# Binder substitutions against a pyridoxamine 5'-phosphate oxidase domain protein

A histidine on a surface loop marks this site on the target, a bacterial pyridoxamine 5'-phosphate oxidase N-terminal domain-containing protein. Facing it is a helical minibinder of 93 residues. Every structure and outcome here is a computer prediction, with nothing measured in a lab.

Target sequence: MEKLTLETKKILNERFNKDSIIALATVQDGMPYVRNVNGFYEDSSFYVITYALSNKMKQIEKSPYVAISGDWFTAHGKGVNLGWFCADKNRNIAKKLREAFKEWIDNGHNNFDDENTCILRIELTDGVLFSHGTRYDIDFCDKSC

Starting binder: GDTPGSRAARKELEAQIKEAAEKYKEALDALRAGKDAEFAKLMAEVEAMLMALLKENLVEGKLDPKKPEDKKALIELIKFARNFQNDALDLLD

Folding the sequences together gives this model.
């Protein structure tokens, strides 16, 4: 396992620094749960617009360790509820998510006046990426030096 | 070409998606209020509305996916329905 390289950063950004459907696995009382989400990768994290009263957010509140699966990529991470999408502290990331999800974000599916419409940050810890026949075992934690 | 009939059908679909979105807002209001039976009923109504729209516009061909503007409108409907389905599976106990 090696820390994040320029090559793997480039591949991750090309695949996931945009609207990307990923599977998100959570745990409740030892039982795994999984669902698809629209994710946006930036700087070793995935960001998701979701609902605070959803099963995923209730489960993450009690047990924050999660897993994800995407395009030739699987990883472990830690889920952090960043709170209301429109909160001042979220202004910068919310702007990026509006651009990344512009094809559907304004379709009425989300109610942005509802404080339960929140941003989930999935802070990646380790993962496996395949690209052009090469396997990369990635440590996303920068402290490994 | 794009016809008056096609433009009218797309405007109707846009209004119907907004109606489904308003019903979904009502469902989430019920969920926040702890009205679980009302929440489930409203979510089923949104699902029925979206399924009817897919049937009419895509399956029965009210919009034609070979026409660019109709294809764009159908994709918007499909994306809304997909977002709703994913949310519903993770909101219902």
């Amino acid at each position: 396992m090696e820390k994040l390289t320029l090559e793997t950063k480039k591949i991750l950004n090309e695949r996931f620094n945009k609207d990307s459907i990923i599977a998100l696995a959570t745990v409740q009382d030892g039982m795994p749960y999984v669902r698809n989400v629209n994710g946006f990768y930036e700087d070793s994290s995935f960001y998701v617009i979701t609902y605070a009263l959803s099963n995923k957010m209730k489960q993450i509140e009690k047990s924050p360790y999660v897993a994800i699966s995407g395009d030739w990529f699987t990883a472990h991470g830690k889920g952090v509820n960043l709170g209301w999408f429109c909160a001042d502290k979220n202004r910068n990331i919310a702007k990026k998510l509006r651009e990344a999800f512009k094809e559907w974000i304004d379709n009425g599916h989300n109610n942005f006046d509802d404080e339960n419409t929140c941003i989930l940050r999935i802070e990646l810890t380790d993962g496996v990426l395949f690209s052009h026949g090469t396997r990369y075992d990635i440590d996303f934690c920068d402290k490994s030096c | 070409g794009d016809t008056p009939g096609s433009r009218a059908a797309r405007k109707e679909l846009e209004a119907q998606i907004k109606e489904a979105a308003e019903k979904y807002k009502e469902a989430l209001d019920a969920l926040r209020a702890g009205k679980d039976a009302e929440f489930a009923k409203l979510m089923a109504e949104v699902e029925a509305m979206l399924m009817a729209l897919l049937k009419e516009n895509l399956v029965e061909g009210k919009l034609d996916p070979k026409k660019p503007e109709d294809k764009k409108a159908l994709i918007e409907l499909i994306k809304f329905a997909r977002n709703f389905q994913n949310d519903a599976l993770d909101l219902l106990d």

That histidine, His109, meets binder Tyr24 from helix 1 and Phe80, Asn83 and Asp87 from helix 3. Further along, helix 1 reaches target Tyr51, Leu53 and Asp114, while helix 3 ends beside target Arg35, Asn55 and Lys56. Each round makes substitutions in the binder and compares the variant with the baseline, the best design so far.

## Round 1

Is Ala21Glu/Asp87Val predicted to enhance affinity, reduce it or leave it unchanged?

Predicted affinity falls sharply, and the baseline stays. Binder Ala21 rests against target Gly108, and binder Asp87 hydrogen-bonds to target His109; the variant cannot be placed reliably. Glutamate may crowd the loop, and valine's side chain cannot hydrogen-bond, so either could be responsible.

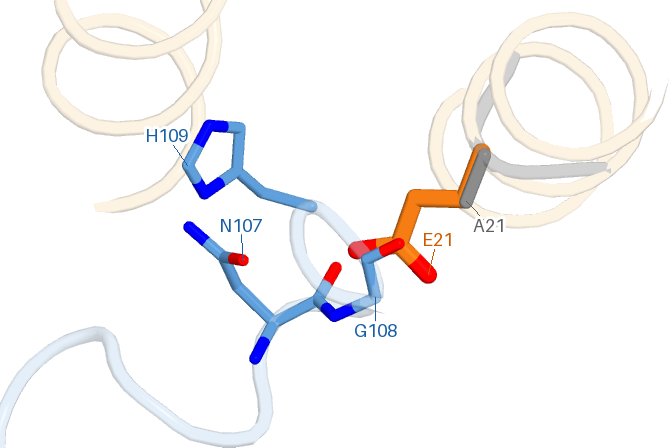
Ala21Glu overlaid on the baseline pose, with the old side chain gray, the new one orange, and target Asn107, Gly108 and His109 blue. Throughout, dashed lines are the polar contacts of just the one model drawn; the text counts only contacts that most of the models share.

## Round 2

Would the Ile17Arg/Arg32Phe variant be expected to outcompete the baseline for the target?

No, it is predicted to lose heavily and is dropped. Binder Ile17 only grazes target Asn107, but binder Arg32 hydrogen-bonds to target Tyr51 and forms a salt bridge with target Asp114. Phenylalanine can do neither, making it the likelier reason that no convincing complex emerges.

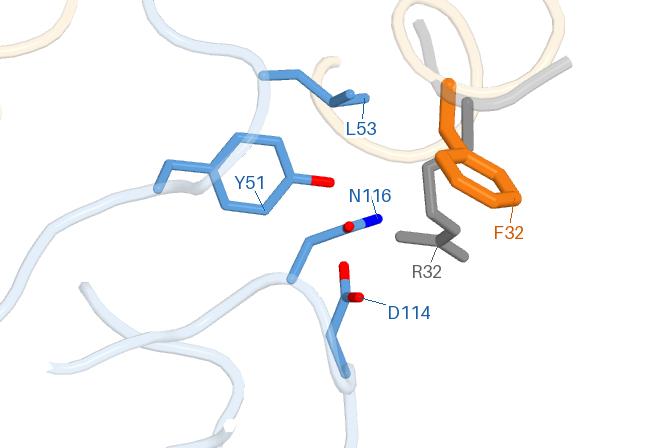
Arg32Phe beside target Tyr51, Leu53, Asp114 and Asn116.

## Round 3

Does the modelled Arg82Pro/Asp90Pro variant hold the target more tightly?

Seemingly not; its predicted grip loosens greatly. Binder Arg82 just brushes target Ile21, whereas binder Asp90 forms salt bridges with target Arg35 and Lys56 and hydrogen bonds with target Asn55 and the Lys56 backbone. Proline lacks both a charge and a backbone NH, so either substitution could also distort helix 3. The variant's placement is uncertain, and the baseline stands.

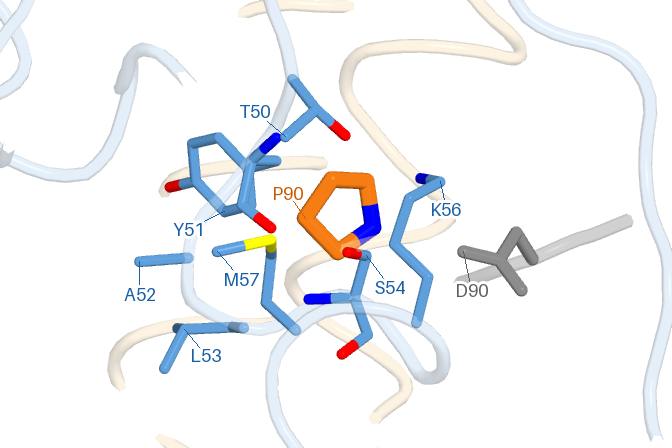
Asp90Pro overlaid on the baseline pose near target Tyr51, Leu53, Ser54 and Lys56.

## Round 4

Is Asp87Tyr/Asp93Ile predicted to make the binder stickier?

No, less sticky in the prediction, so neither substitution is kept. Binder Asp87 hydrogen-bonds to target His109, while the binder's terminal Asp93 hardly reaches target Asn55. A bulky tyrosine may fit poorly beside the histidine, but the paired change and the lack of a dependable complex leave the cause open.

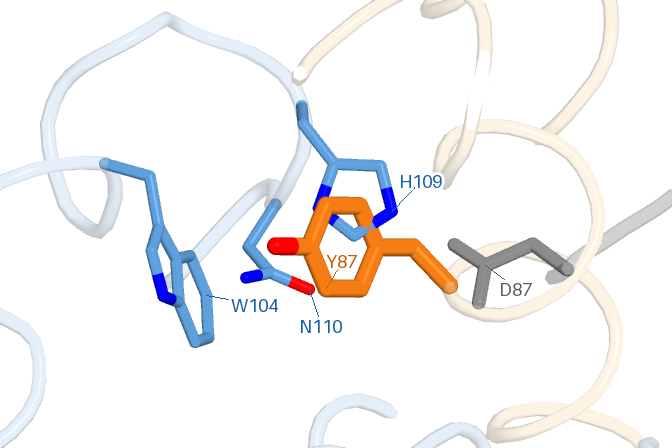
Asp87Tyr overlaid on the baseline pose near target Trp104, His109 and Asn110.

## Round 5

How should Lys25Arg/Asp90Ser be categorised: predicted to enhance affinity, reduce it or be neutral?

It is strongly affinity-reducing as computed, and the baseline stays. Binder Lys25 lies against target Asn111, and arginine preserves its charge. Serine, however, removes the charge that binder Asp90 offers target Arg35 and Lys56, the more plausible reason that the variant finds no clear position.

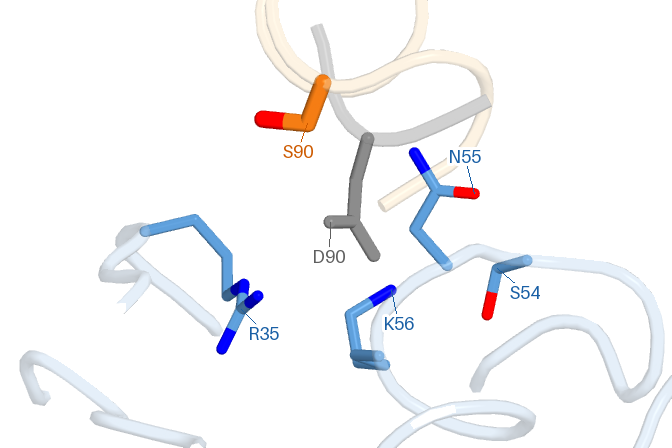
Asp90Ser with target Arg35, Ser54, Asn55 and Lys56.

## Round 6

Would the Asp93Pro variant be expected to outcompete the baseline?

Yes, the prediction suggests it would, and it becomes the baseline. Like the aspartate, proline at the binder's tip only skims target Asn55, but neighbouring binder Leu92 gains a backbone hydrogen bond to that residue. Proline restricts the backbone and may steady the tail in a suitable shape.

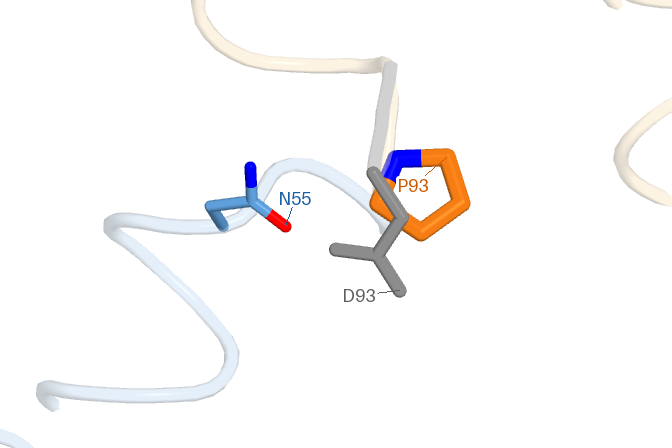
Asp93Pro beside target Asn55.

## Round 7

Does the modelled Asp90Tyr variant hold on more tightly?

Seemingly not; its predicted hold is far weaker, and it is set aside. This substitution alone is enough to leave the complex uncertain. A large neutral ring probably cannot replace the compact carboxylate that bridges target Arg35 and Lys56.

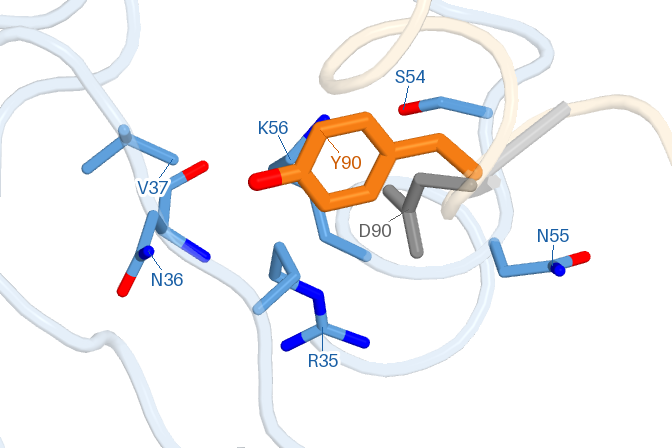
Asp90Tyr overlaid on the baseline pose near target Arg35, Asn36, Asn55 and Lys56.

## Round 8

Does Asp29Lys/Asn86Thr make the modelled binder stickier?

Yes, stickier by prediction, and both substitutions enter the baseline. Binder position 29, in helix 1, has no lasting target contact before or after. In helix 3, Asn86 grazes target Asn36, and threonine also brushes target Arg35.

Elsewhere, binder Glu76 gains a backbone hydrogen bond to target Asn107, while binder Lys79 loses its salt bridge to target Glu103 and binder Leu91 leaves target Tyr51. These mixed shifts do not clearly explain the gain or credit either substitution.

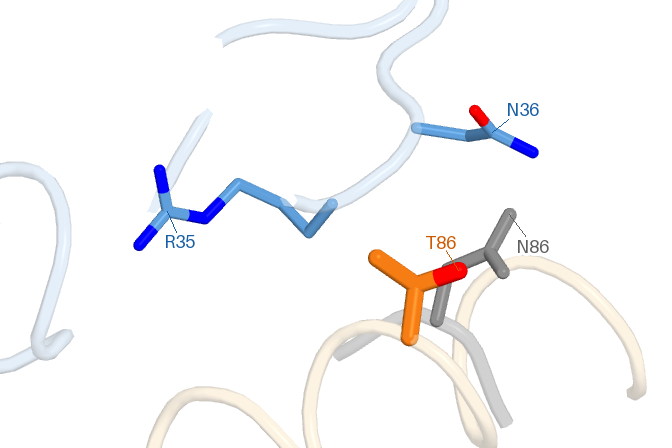
Asn86Thr beside target Arg35 and Asn36.

## Round 9

Is Asp90Ala computed to be affinity-enhancing, affinity-reducing or affinity-neutral?

It greatly reduces computed affinity and is not kept. Alanine suits a helix and adds no bulk, yet no trustworthy complex results. That points to the missing carboxylate, and its salt bridges with target Arg35 and Lys56, as the likely cause.

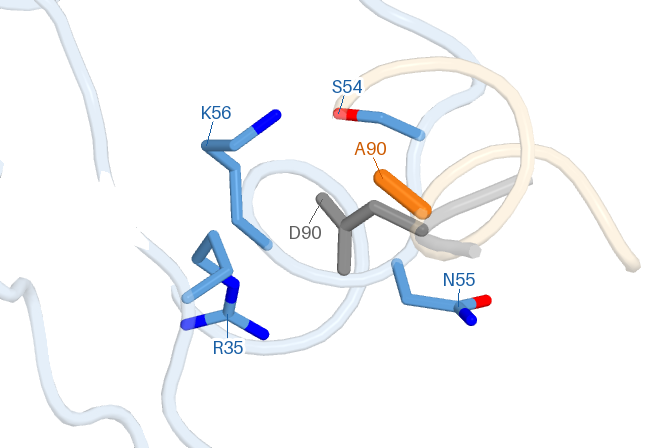
Asp90Ala overlaid on the baseline pose near target Arg35, Ser54, Asn55 and Lys56.

## Round 10

Would the Asp90His variant be predicted to outcompete the baseline?

No, it is expected to lose by a wide margin, so the baseline holds. Histidine can hydrogen-bond, but it is larger than aspartate and lacks its negative charge. The variant has no settled placement, suggesting that polarity alone does not satisfy target Arg35 and Lys56.

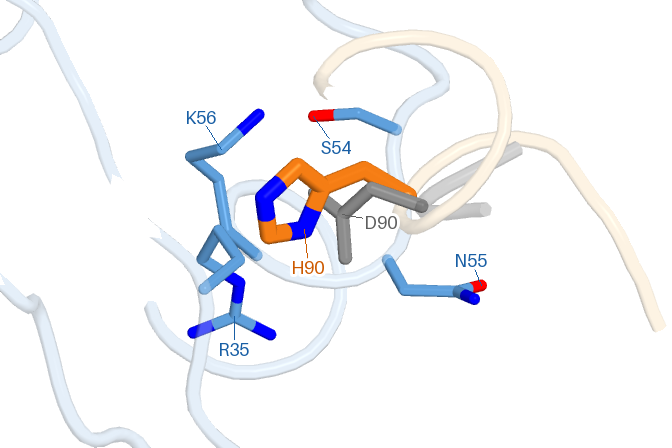
Asp90His overlaid on the baseline pose beside target Arg35, Asn55 and Lys56.

## Round 11

Does the modelled Tyr24Ile/Phe80His variant grip the target more tightly?

Seemingly not; its predicted grip is much looser, and it is dropped. Binder Tyr24 lies against target His109, which isoleucine scarcely reaches. Binder Phe80 covers target Asn107, Gly108 and His109; histidine hydrogen-bonds to Asn107 but leaves Gly108.

Binder Glu76 also loses its bond to target Asn107, and contacts gained by binder Lys79, Thr86 and Leu91 do not compensate. Reduced aromatic cover of the loop is a plausible cause, though the substitutions' shares are unknown.

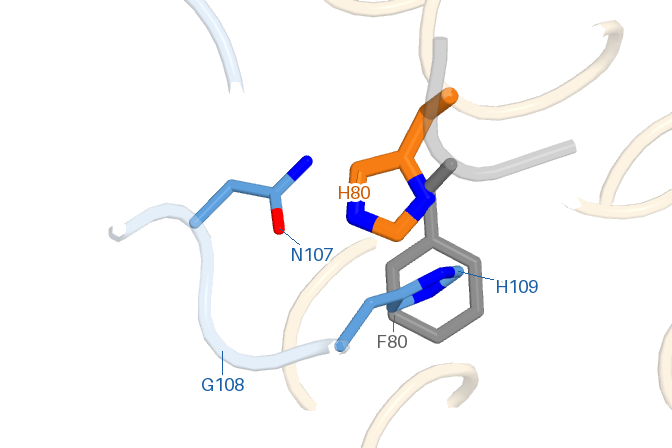
Phe80His with target Asn107, Gly108 and His109.

## Round 12

Is Phe80Leu expected to make the binder stickier?

No, far less sticky as modelled, and the baseline stays. Leucine still meets target Asn107 but misses Gly108 and His109, and binder Glu76 loses its hydrogen bond. Binder Phe84 now touches target His109, and binder Lys79 pairs with target Glu103, without making up the loss. Hydrophobicity alone seems insufficient: phenylalanine's broad, flat ring probably matches the exposed backbone around the glycine.

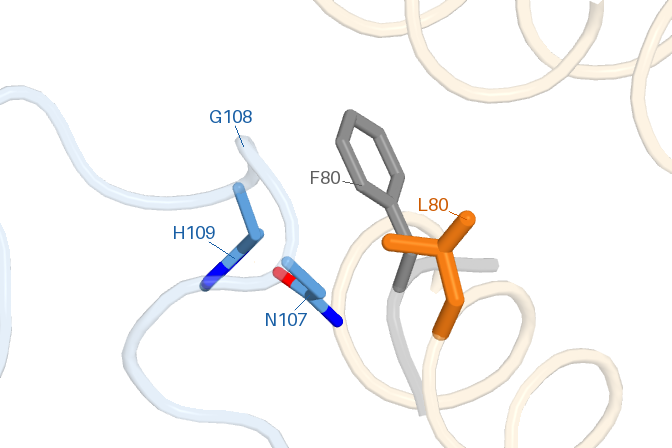
Phe80Leu with target Asn107, Gly108 and His109.

## Round 13

Does Asp90Asn raise, lower or preserve predicted affinity?

It lowers predicted affinity steeply and is discarded. Asparagine nearly matches aspartate in size and can hydrogen-bond, yet the binder can no longer be placed with confidence. This close comparison suggests that target Arg35 and Lys56 need the negative charge itself.

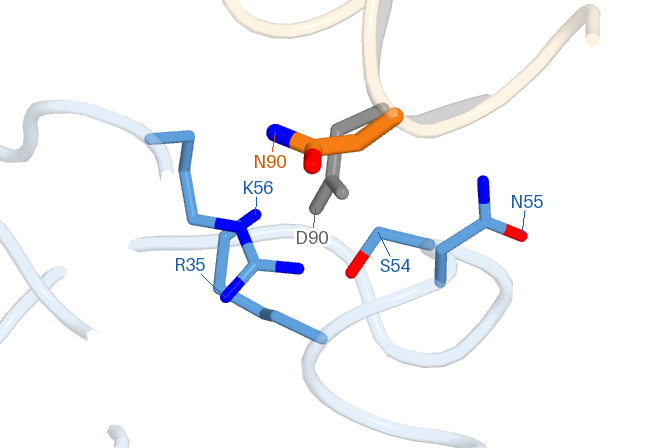
Asp90Asn overlaid on the baseline pose near target Arg35, Ser54, Asn55 and Lys56.

## Round 14

Would the Leu31Gly/Phe80Leu variant be expected to outcompete the baseline?

No, it is predicted to fall far behind, and neither substitution is kept. In the baseline, binder Leu31 lightly touches target Tyr51 and Leu53, and binder Phe80 spans the target's His109 loop; the variant yields no reliable arrangement. Glycine may loosen helix 1, but Phe80Leu is already very costly alone.

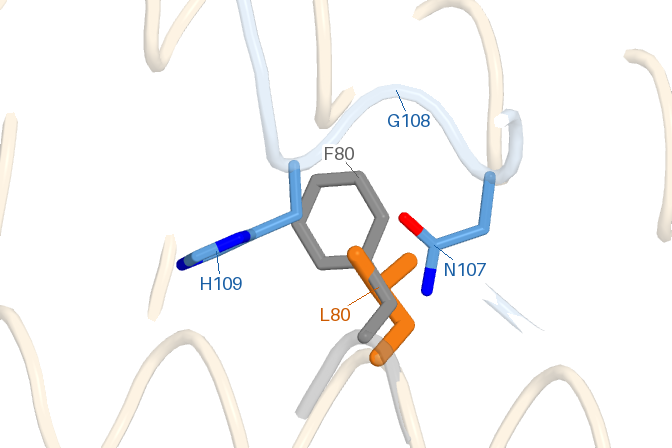
Phe80Leu in the paired variant, with target Asn107, Gly108 and His109.

## Round 15

Is the Asp90Leu/Leu92His variant predicted to hold on more tightly?

Seemingly not; its computed hold weakens drastically, leaving the baseline unchanged. Leucine puts a nonpolar group where aspartate pairs with target Arg35 and Lys56, which probably suffices to explain the result. Binder Leu92 makes a backbone hydrogen bond to target Asn55, and the variant's complex is too uncertain to show whether histidine preserves it.

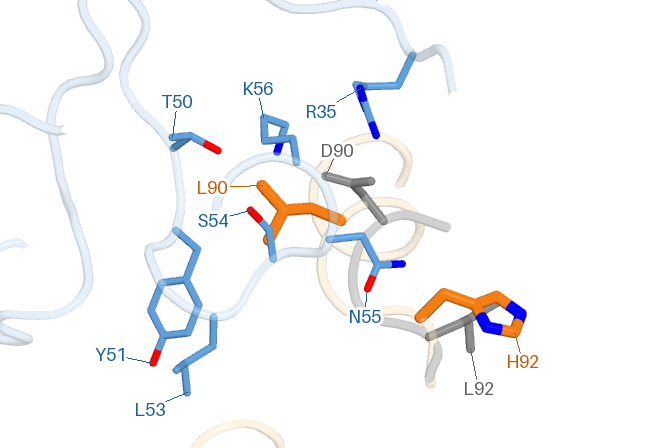
Asp90Leu/Leu92His overlaid on the baseline pose near target Arg35, Tyr51, Asn55 and Lys56.

## Round 16

Does Thr86Tyr make the modelled binder stickier?

No, about equally sticky by prediction, so Thr86 stays. Threonine skims target Arg35 and Asn36, whereas tyrosine settles against Asn36. Binder Arg32, Lys79 and Asn83 gain contacts with target Asp114, Glu103 and Trp104, respectively, but binder Glu76 and Asp87 lose their hydrogen bonds to target Asn107 and His109. The gains and losses may cancel.

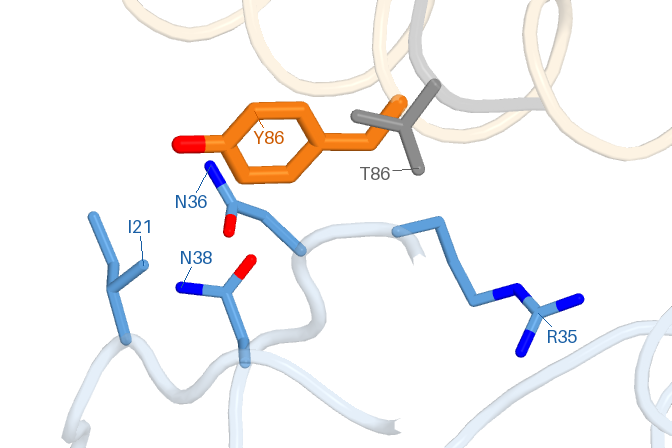
Thr86Tyr with target Ile21, Arg35, Asn36 and Asn38.

## Round 17

Is Lys35Asp/Leu89Gln predicted to be affinity-enhancing, affinity-reducing or affinity-neutral?

It enhances predicted affinity, and both substitutions join the baseline. Binder position 35, in a loop, makes no persistent target contact with either side chain, and position 89, in helix 3, only grazes target Asn55 in both designs. Binder Asn83 gains a hydrogen bond to target Asn38, while binder Asp90 sits less snugly against target Arg35 but keeps the salt bridge. The benefit may be indirect and cannot be assigned to either substitution.

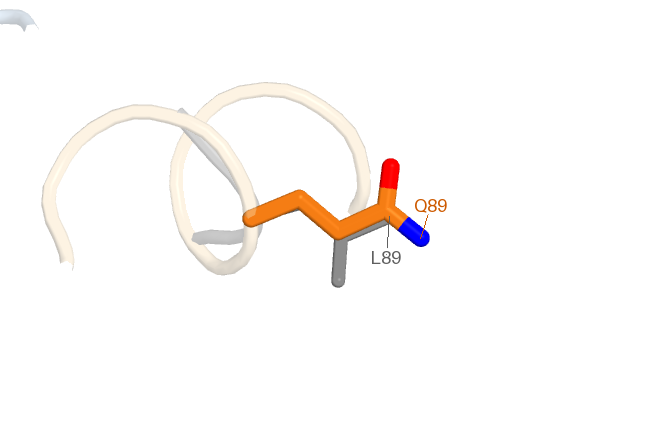
Leu89Gln, with no target residue near enough to draw.

## Round 18

Would the Ile17Met/Gln89Met variant be expected to outcompete the baseline?

No, the prediction suggests it would lose, and it is set aside. Binder Ile17 and Gln89 brush target Asn107 and Asn55, respectively, and neither methionine keeps a regular contact. Binder Asn83 also loses its bond to target Asn38, and binder Thr86 draws away from target Arg35. Changes at the rim may thus shift how helix 3 sits.

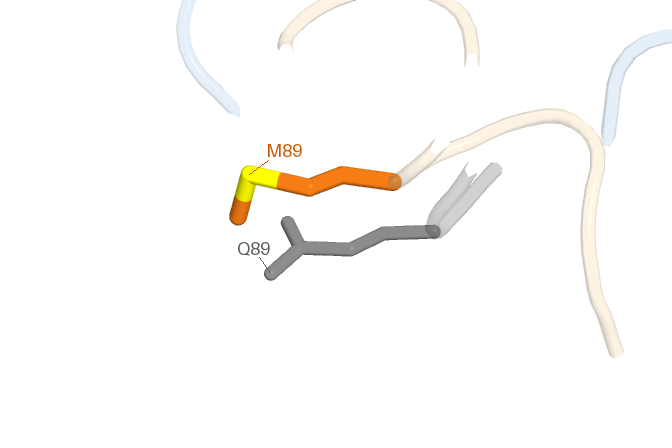
Gln89Met, with no target residue within drawing range.

## Round 19

Does the modelled Arg82Gln variant hold the target more tightly?

Seemingly not; its predicted grip stays similar, and Arg82 remains. The arginine makes only glancing contact with target Ile21, and glutamine makes none that lasts. That contact apparently contributes little.

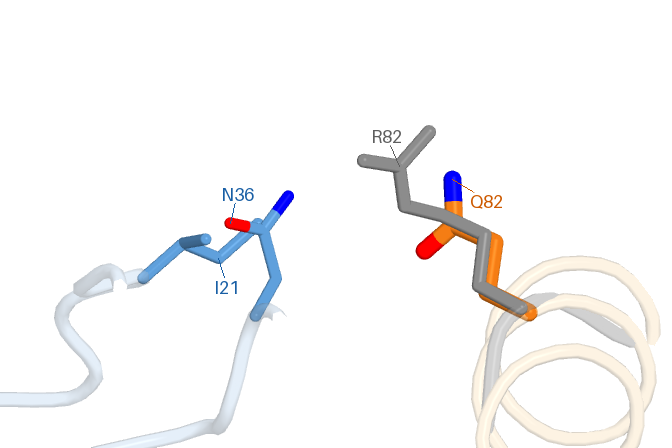
Arg82Gln near target Ile21 and Asn36.

## The best design and what the target favors

The best design is the round 17 variant, carrying Asp29Lys/Lys35Asp/Asn86Thr/Leu89Gln/Asp93Pro. Its interface is modelled with confidence, and it is predicted to bind far better than the start.

Final binder: GDTPGSRAARKELEAQIKEAAEKYKEALKALRAGDDAEFAKLMAEVEAMLMALLKENLVEGKLDPKKPEDKKALIELIKFARNFQTDAQDLLP

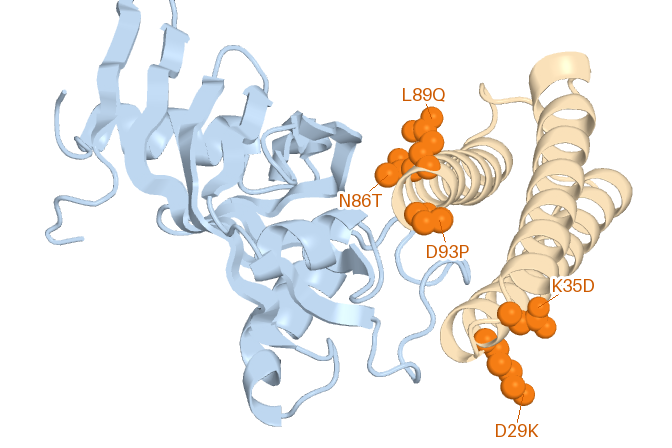
The whole final complex, with the target pale blue, the binder pale orange and the side chains that differ from the start as orange spheres.

The predictions most clearly favor aspartate at binder position 90, bridging target Arg35 and Lys56, and phenylalanine at 80, lying across target Asn107, Gly108 and His109. They also favor keeping the binder's small Ala21, aromatic Tyr24 and hydrogen-bonding Asp87 around that loop, and its positive Arg32 beside target Tyr51 and Asp114, although this evidence comes only from paired substitutions.

At the binder's margins, they favor a terminal proline and the pairs Lys29 with Thr86 and Asp35 with Gln89, while tolerating glutamine at 82 or tyrosine at 86. They weigh against paired prolines within helix 3, paired methionines at 17 and 89, a smaller side chain at 80 and, most consistently, removing the negative charge at 90.